The target is the type VII toxin-antitoxin system MntA family adenylyltransferase antitoxin from unclassified Pseudoalteromonas.
Target sequence: MIEKEKIIVQCLREKIPTLTLVYLFGSRADGSNTTKSDYDVAILTSQPLDNYQRFTIAQELAIRLDCDVDLVDLRQASTVLKMQVASTGRLLFGEKIEDDTFSAAAYSMYAHLQEQRRDVVDAYIQGVKDE
Starting binder, a nanobody numbered sequentially along its chain: QVKLEESGGGSVQAGGSLRLSCAASGHTISNSIMGWFRQVPGKEREGVARIRTRDGNTWYADSVRDRFTISQDNAKNTVYLQMNSLKLEDTAIYYCTLFIPAKSRGQRPGMVWGQGTQVTVSS

In silico complex, binder last:
Amino acid sequence: MIEKEKIIVQCLREKIPTLTLVYLFGSRADGSNTTKSDYDVAILTSQPLDNYQRFTIAQELAIRLDCDVDLVDLRQASTVLKMQVASTGRLLFGEKIEDDTFSAAAYSMYAHLQEQRRDVVDAYIQGVKDE
Amino acid sequence: QVKLEESGGGSVQAGGSLRLSCAASGHTISNSIMGWFRQVPGKEREGVARIRTRDGNTWYADSVRDRFTISQDNAKNTVYLQMNSLKLEDTAIYYCTLFIPAKSRGQRPGMVWGQGTQVTVSS
Repeated sequence: MIEKEKIIVQCLREKIPTLTLVYLFGSRADGSNTTKSDYDVAILTSQPLDNYQRFTIAQELAIRLDCDVDLVDLRQASTVLKMQVASTGRLLFGEKIEDDTFSAAAYSMYAHLQEQRRDVVDAYIQGVKDE
Repeated sequence: QVKLEESGGGSVQAGGSLRLSCAASGHTISNSIMGWFRQVPGKEREGVARIRTRDGNTWYADSVRDRFTISQDNAKNTVYLQMNSLKLEDTAIYYCTLFIPAKSRGQRPGMVWGQGTQVTVSS
């Protein structure tokens, strides 16, 4: 884990006692970043995290990293974003069981959402044909 | 076009084994999430197992834990579900899935479903 990633984990653990997972995602996770690219960081906590607190922590990270930080609260993230993070994110902190549980839940929710959308589209197309 | 081709289903006696295969085309599976869902007619579809192909991380539903094993072969672009100690309640249509992550902003991620393969367990 590189030095700036260690700074991210240390800061988040210091500020968030209930922290269970940290993922790096986006360009810094897949290696397509530049030196000026944002840090896209996603977190999971065992208790809800206040939005003002999250904003404040993101500002502290941006100062320490000298770079913009997008700090995503996975409790509040859309099903699509959860699945994107679970799929392409690099785990910086967290136990295997926590990673497994989050990723499985994201996968199940995303699959269910996609199946519901298929049914709605199919019903609409059939209704148009019956006119 | 991304397609999933399932195979390996069929009929087996309780206590027996089957191995399902899911071959992907049109997308390389090495950085994806793939898995299996199953459905008994008239009931909701349920997740069975999934694998994160980047690191091999796996998950199993409690009902199949220690009996089913999901694995990948990136050279064949294929995911497998080894089903051992099969029970009557494992009878279902099994669907392979592939999540395709968004590569850039503005792209929408996707999920591809196979057509399903019947598994029937008899006493």
Every structure here is computed, and every effect is judged from an interface score given by a structure prediction model; nothing has been measured.

Problem: G110 sits in CDR3 of the starting design, close to the target's Y110 but hardly touching it. Is the G110Y variant an improvement over the starting design for binding the target?

Solution: Yes, a predicted improvement, and a plain one. The backbone of the new Y110 hydrogen-bonds to the target's Y110, and the backbone of the neighboring M111 gains a hydrogen bond to the target's Q114. One contact goes the other way: the side chain of R52 lets go of the backbone of the target's A86. A likely reason for the gain is that glycine is the most flexible residue, so a bulkier one steadies the loop. G110Y joins the working design.

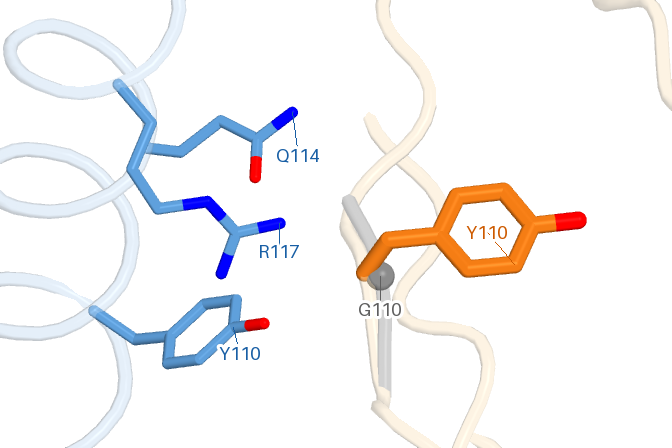
G110Y in close-up, with the old side chain in gray, the new one in orange and the target's Y110, Q114 and R117 in blue. Throughout, dashed lines are the polar contacts of just the one model drawn; a bond that most other predictions lack is treated as absent in the text.

Problem: Also in CDR3, the binder's R108 lies near the target's R117, two positive charges side by side. How would R108E change the binder's engagement with the target?

Solution: It is predicted to leave engagement about unchanged. The contact itself changes as charge would suggest: E108 forms a salt bridge with the target's R117 where there was repulsion. Yet the design as a whole does not gain, perhaps because a single charge pair here is worth little. The mutation is set aside, and the working design still carries only G110Y.

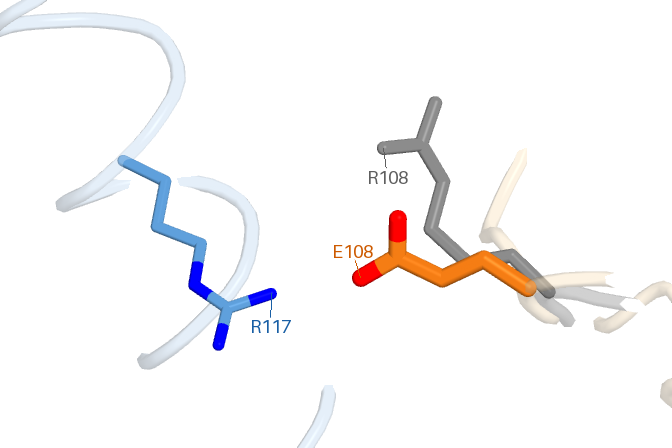
R108E in close-up, with the target's R117.

Problem: P101, in CDR3, rests against the target's T88. Would P101Y leave the binder binding the target any differently from the working design?

Solution: Yes, far more weakly, by prediction. The small contact between P101 and the target's T88 is gone, and the model cannot settle on a position for the tyrosine. Tyrosine is much larger than proline, so the likeliest reading is that the space beside T88 does not accommodate it. The working design keeps P101.

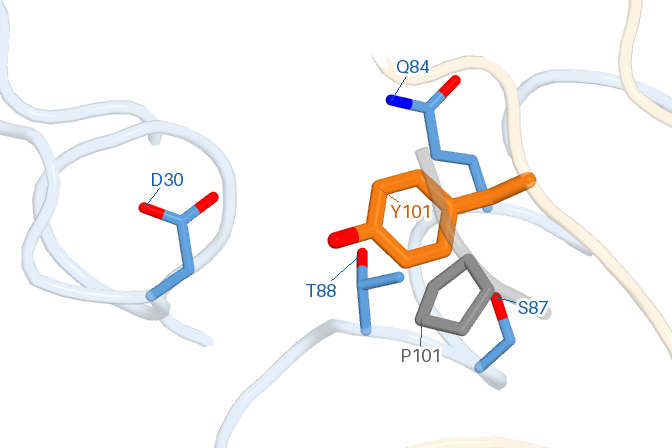
P101Y in close-up, with the target's D30, Q84, S87 and T88.

Problem: F99, in CDR3, lies against four target residues: M83, Q84, S87 and Y110. Is the F99L variant an improvement over the working design for binding the target?

Solution: No, it's a predicted step backward. L99 still touches the target's M83 and Y110 but loses Q84 and S87. The change spreads: I33 loses its contacts with M83 and A86, and the backbone of A102 loses its hydrogen bond to Q84. New contacts do appear, from G35 to the target's Y107, from R108 to V80 and from P109 to M83, but they don't make up the difference. Leucine is greasy like phenylalanine but has no flat aromatic ring, which probably explains the narrower contact. F99 stays.

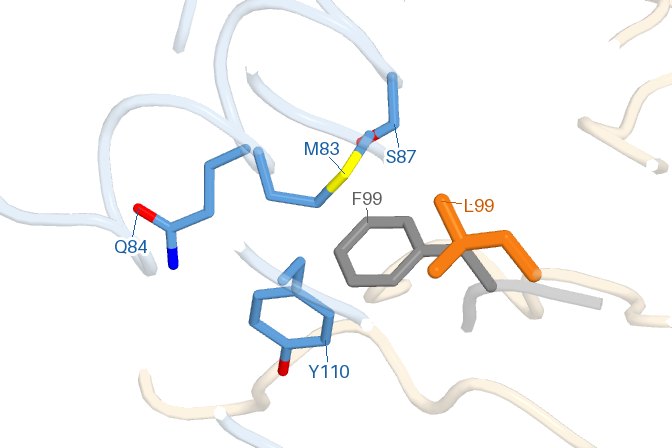
F99L in close-up, with the target's M83, Q84, S87 and Y110.

Problem: R52, in CDR2, forms a salt bridge with the target's D99 and a hydrogen bond to S103. How would R52E change the binder's engagement with the target?

Solution: It is predicted to weaken engagement greatly. Both contacts disappear, and the model finds no dependable position for E52. The mutation turns a positive side chain into a negative one beside the negative D99, so repulsion is the probable cause. R52 stays in the working design.

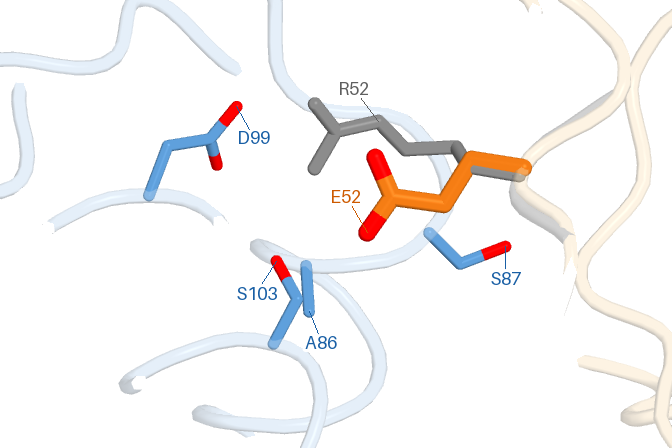
R52E in close-up, laid onto the earlier design's pose, with the target's A86, S87, D99 and S103.

Problem: Now keep the positive charge at that position but change the side chain that carries it. Would R52K leave the binder binding the target any differently from the working design?

Solution: No, essentially no differently, by prediction. K52 keeps both the salt bridge with the target's D99 and the hydrogen bond to S103. Nearby, R54 loses its hydrogen bond to the backbone of G89 and comes close to the target's R90, a like charge. Since lysine is also positive, it presumably does the same job beside D99. With no gain predicted, the working design keeps arginine.

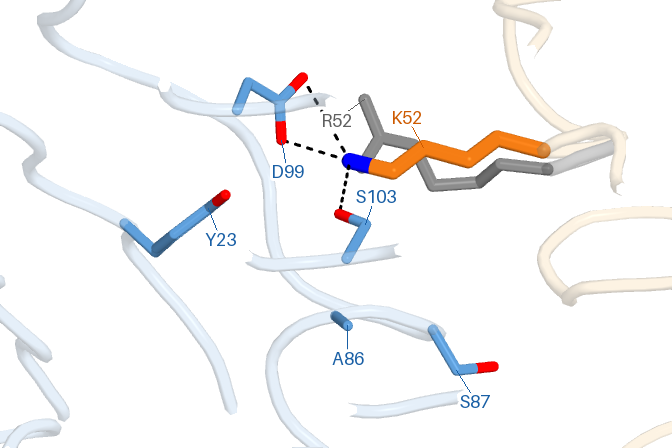
R52K in close-up, with the target's Y23, A86, S87, D99 and S103.

Problem: M111, near the end of CDR3, packs against the target's Y107, Y110 and A111, while its backbone hydrogen-bonds to Q114. Is the M111I variant an improvement over the working design for binding the target?

Solution: No, it's a predicted step backward. I111 touches only the target's Y110; the contacts with Y107 and A111 are lost, and so is the backbone hydrogen bond to Q114. Both side chains are hydrophobic, so polarity is not the issue. Isoleucine is shorter and branched, and it probably cannot reach as many neighbors as methionine's long, flexible chain. M111 stays.

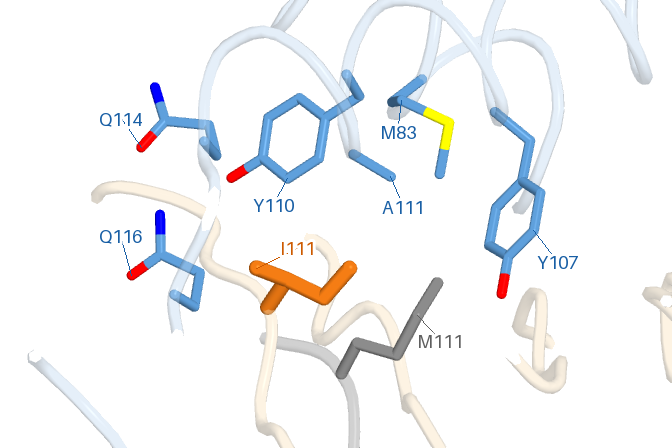
M111I in close-up, with the target's M83, Y107, Y110, A111, Q114 and Q116.

Problem: S32, in CDR1, only brushes the target's S87. How would S32A change the binder's engagement with the target?

Solution: It is predicted to leave engagement about unchanged. A32 has no lasting contact with the target, but S32 had little to lose. The backbone of G35 picks up a hydrogen bond to the target's Y107, with no visible benefit to the design. The hydroxyl of S32 seems to do no important work here. The working design is unaltered.

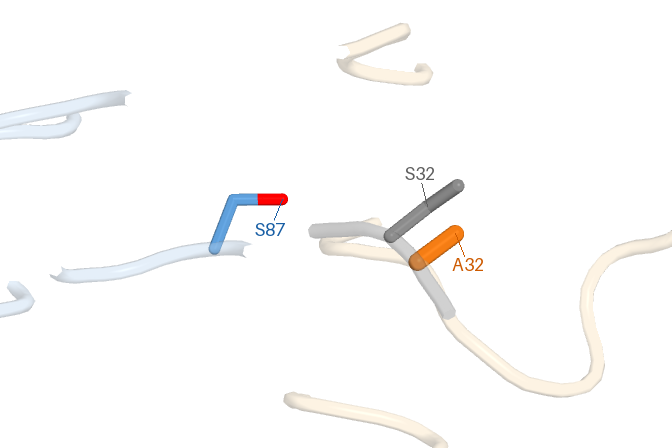
S32A in close-up, with the target's S87.

Problem: Return to F99, which packs against the target's M83, Q84, S87 and Y110. Methionine is hydrophobic and flexible. Would F99M leave the binder binding the target any differently from the working design?

Solution: Yes, more weakly, by prediction. The model gives M99 no reliable position, so none of the four contacts can be counted on. As with leucine, the hydrophobic character is kept and the aromatic ring is lost, which suggests that the ring matters here. F99 remains.

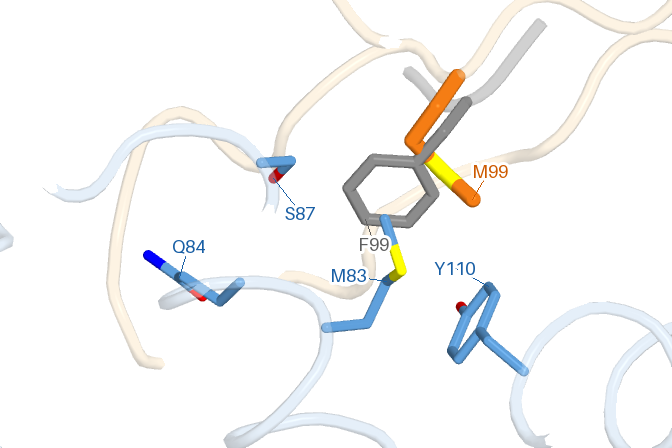
F99M in close-up, with the target's M83, Q84, S87 and Y110.

Problem: R52 has been tried as glutamate and as lysine. Histidine is smaller than arginine and carries a full positive charge less readily. Is the R52H variant an improvement over the working design for binding the target?

Solution: No, it's predicted to be on par. H52 gives up the salt bridge with the target's D99 and the hydrogen bond to S103, and its side chain hydrogen-bonds to the backbone of S87 instead. The backbone of G35 also gains a hydrogen bond to Y107. Taken with R52E, this suggests that losing the salt bridge is tolerable, while placing a negative charge beside D99 is not. R52 is kept.

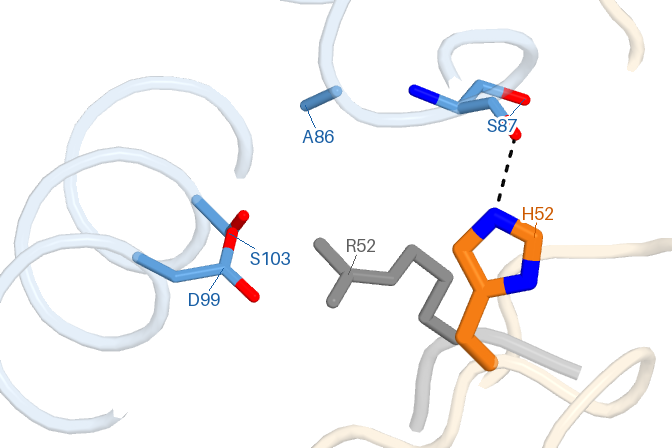
R52H in close-up, with the target's A86, S87, D99 and S103.

Problem: I33, in CDR1, packs against the target's M83, A86, S87 and Y107. How would I33M change the binder's engagement with the target?

Solution: It is predicted to strengthen engagement, plainly. M33 touches the same four target residues, and the backbone of G35 gains a hydrogen bond to the target's Y107. That bond also appeared with S32A and R52H, without any gain, so it is a poor explanation. Methionine's more flexible chain may simply fit this surface better, but the contacts don't show it. The working design is now G110Y/I33M.

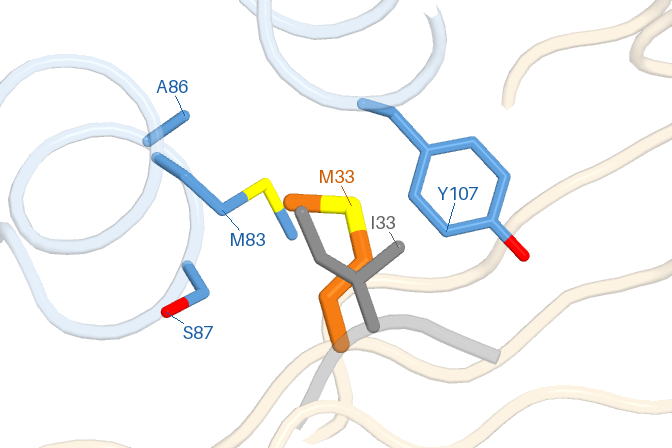
I33M in close-up, with the target's M83, A86, S87 and Y107.

Problem: A102, in CDR3, meets the target through its backbone, which hydrogen-bonds to Q84. Would A102P leave the binder binding the target any differently from the working design?

Solution: Yes, more weakly, by prediction. P102 packs against the target's Q84, but the backbone hydrogen bond is gone. R52 gains a contact with S87, which does not rescue the design. Proline's ring restricts the backbone, and that probably costs the loop the shape it needs here. A102 stays.

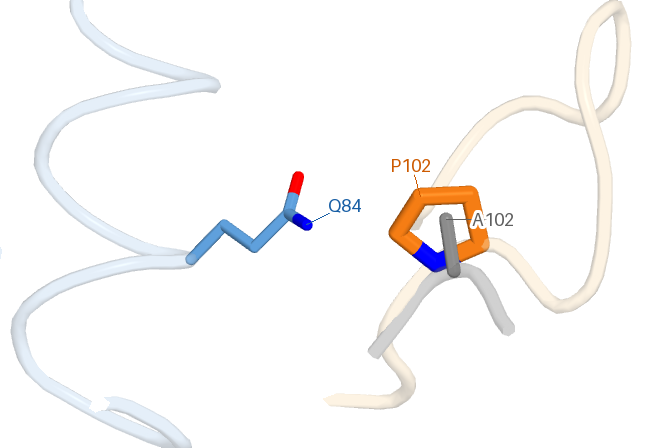
A102P in close-up, with the target's Q84.

Problem: The working design has changed since R108E was first tried, and R108 now has no steady contact with the target. Is the R108E variant an improvement over this newer working design for binding the target?

Solution: No, it's again predicted to be on par. E108 forms its salt bridge with the target's R117, as before, and M111 adds a contact with Q114. Neither moves the overall prediction, which supports the earlier inference that a charge pair at this spot counts for little. R108 stays.

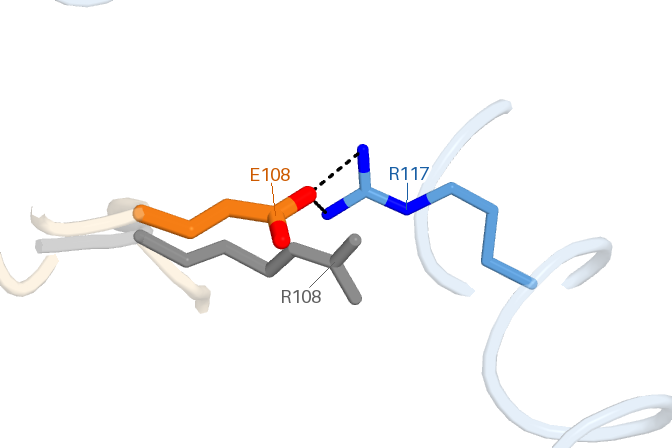
R108E in close-up on the newer working design, with the target's R117.

Problem: Leucine and methionine have both been tried at F99. How would F99I, with a branched side chain, change the binder's engagement with the target?

Solution: It is predicted to weaken engagement. I99 keeps the target's M83 and S87 but loses Q84 and Y110. Elsewhere, R105 forms salt bridges with the target's D40 and D70, and R108 packs against V80 while P109 leaves it. Even two new salt bridges don't offset the change. All three replacements are hydrophobic and none is aromatic, so the ring again looks like the missing feature. F99 stays.

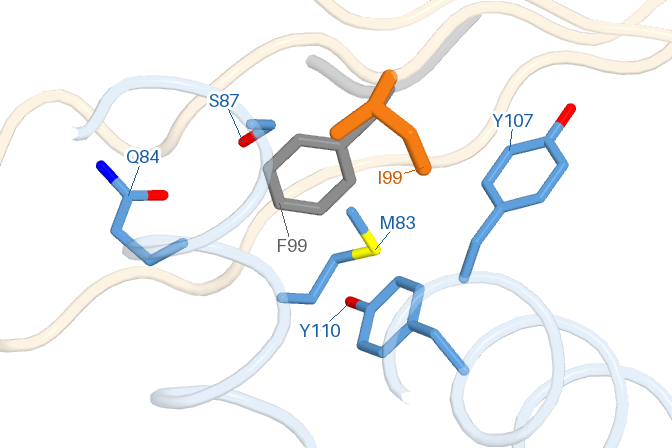
F99I in close-up, with the target's M83, Q84, S87, Y107 and Y110.

Problem: Q107, in CDR3, has no steady contact with the target. Would Q107E leave the binder binding the target any differently from the working design?

Solution: No, essentially no differently, by prediction. E107 has no steady contact either. The mutation adds a negative charge, but apparently too far from the target to matter. The working design remains G110Y/I33M.

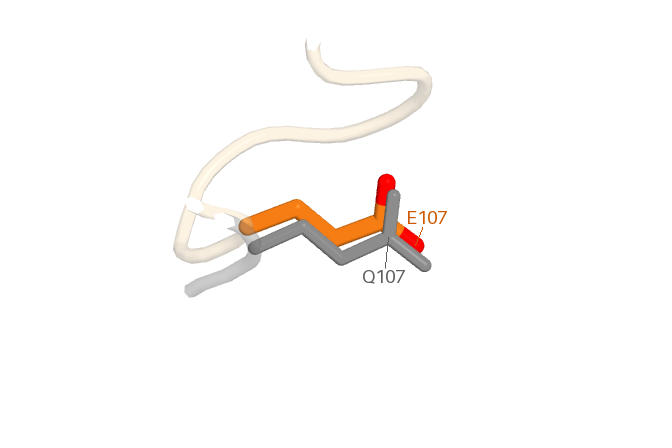
Q107E in close-up, where no target residue is close enough to be drawn.

Problem: The binder's Y110, brought in by G110Y, hydrogen-bonds through its backbone to the target's Y110. Is the Y110F variant, which removes only the hydroxyl, an improvement over the working design for binding the target?

Solution: No, it's predicted to be on par. F110 loses the backbone hydrogen bond and comes only marginally near the target's Y110 and Q114. So neither the hydroxyl nor that hydrogen bond seems essential, which fits the idea that replacing glycine with something bulkier is what helped. Y110 is kept.

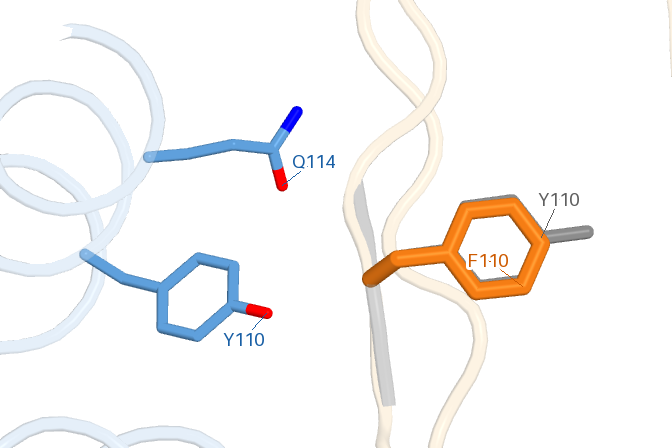
Y110F in close-up, with the target's Y110 and Q114.

Problem: R54, in CDR2, now lies near the target's R90, another positive charge. How would R54N change the binder's engagement with the target?

Solution: It is predicted to strengthen engagement, plainly. The side chain of N54 hydrogen-bonds to the backbone of the target's T88 and G89. Around it, N31 packs against T88 and R52 against S87. Asparagine is neutral and shorter, so the likely benefit is relief from the repulsion at R90 together with polar contacts closer in. R54N joins the working design.

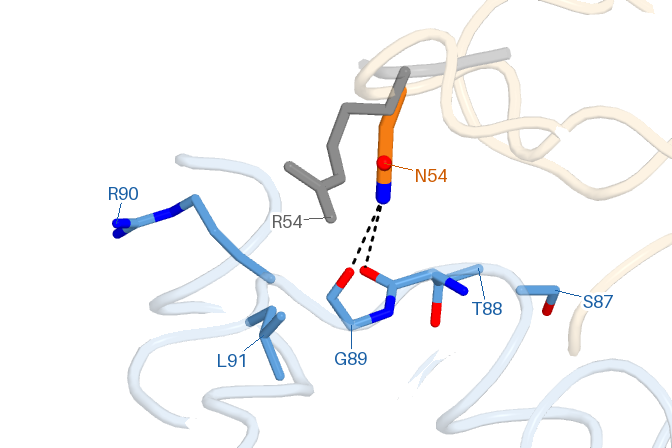
R54N in close-up, with the target's S87, T88, G89, R90 and L91.

The best design overall is therefore G110Y/I33M/R54N, predicted to bind far better than the starting design, though the model is only moderately confident in its interface.
Final binder sequence: QVKLEESGGGSVQAGGSLRLSCAASGHTISNSMMGWFRQVPGKEREGVARIRTNDGNTWYADSVRDRFTISQDNAKNTVYLQMNSLKLEDTAIYYCTLFIPAKSRGQRPYMVWGQGTQVTVSS

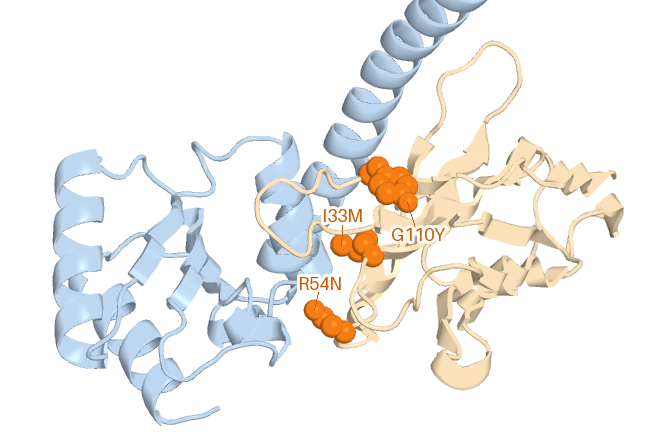
The whole final complex, with the target in pale blue, the binder in pale orange and the side chains that differ from the start as orange spheres.

What, then, does this target want from a binder? The predictions favor a hydrophobic center that meets the target's M83, A86 and S87 on one side and Y107, Y110 and A111 on the other. Position 99 calls for an aromatic side chain: phenylalanine outdoes leucine, methionine and isoleucine. Positions 33 and 111 favor methionine over isoleucine, so long, flexible hydrophobic chains seem to suit them.

Around that center, polarity and charge need care. Position 52 faces the target's D99, where arginine, lysine and histidine are all predicted to serve about equally and glutamate is strongly disfavored. Position 54 favors a short, neutral, polar side chain that can reach the backbone of T88 and G89, rather than a positive one near R90.

The CDR3 loop also needs the right shape. The predictions favor keeping the compact proline at 101, where tyrosine does great harm, and alanine at 102, where proline costs a backbone hydrogen bond. At 110, tyrosine is favored over glycine, and phenylalanine does about as well as tyrosine. Positions 32, 107 and 108 tolerate the changes tried, so they offer freedom but little visible gain. What to avoid is a negative charge beside D99, a positive one beside R90, bulk against T88 and the loss of the ring at 99.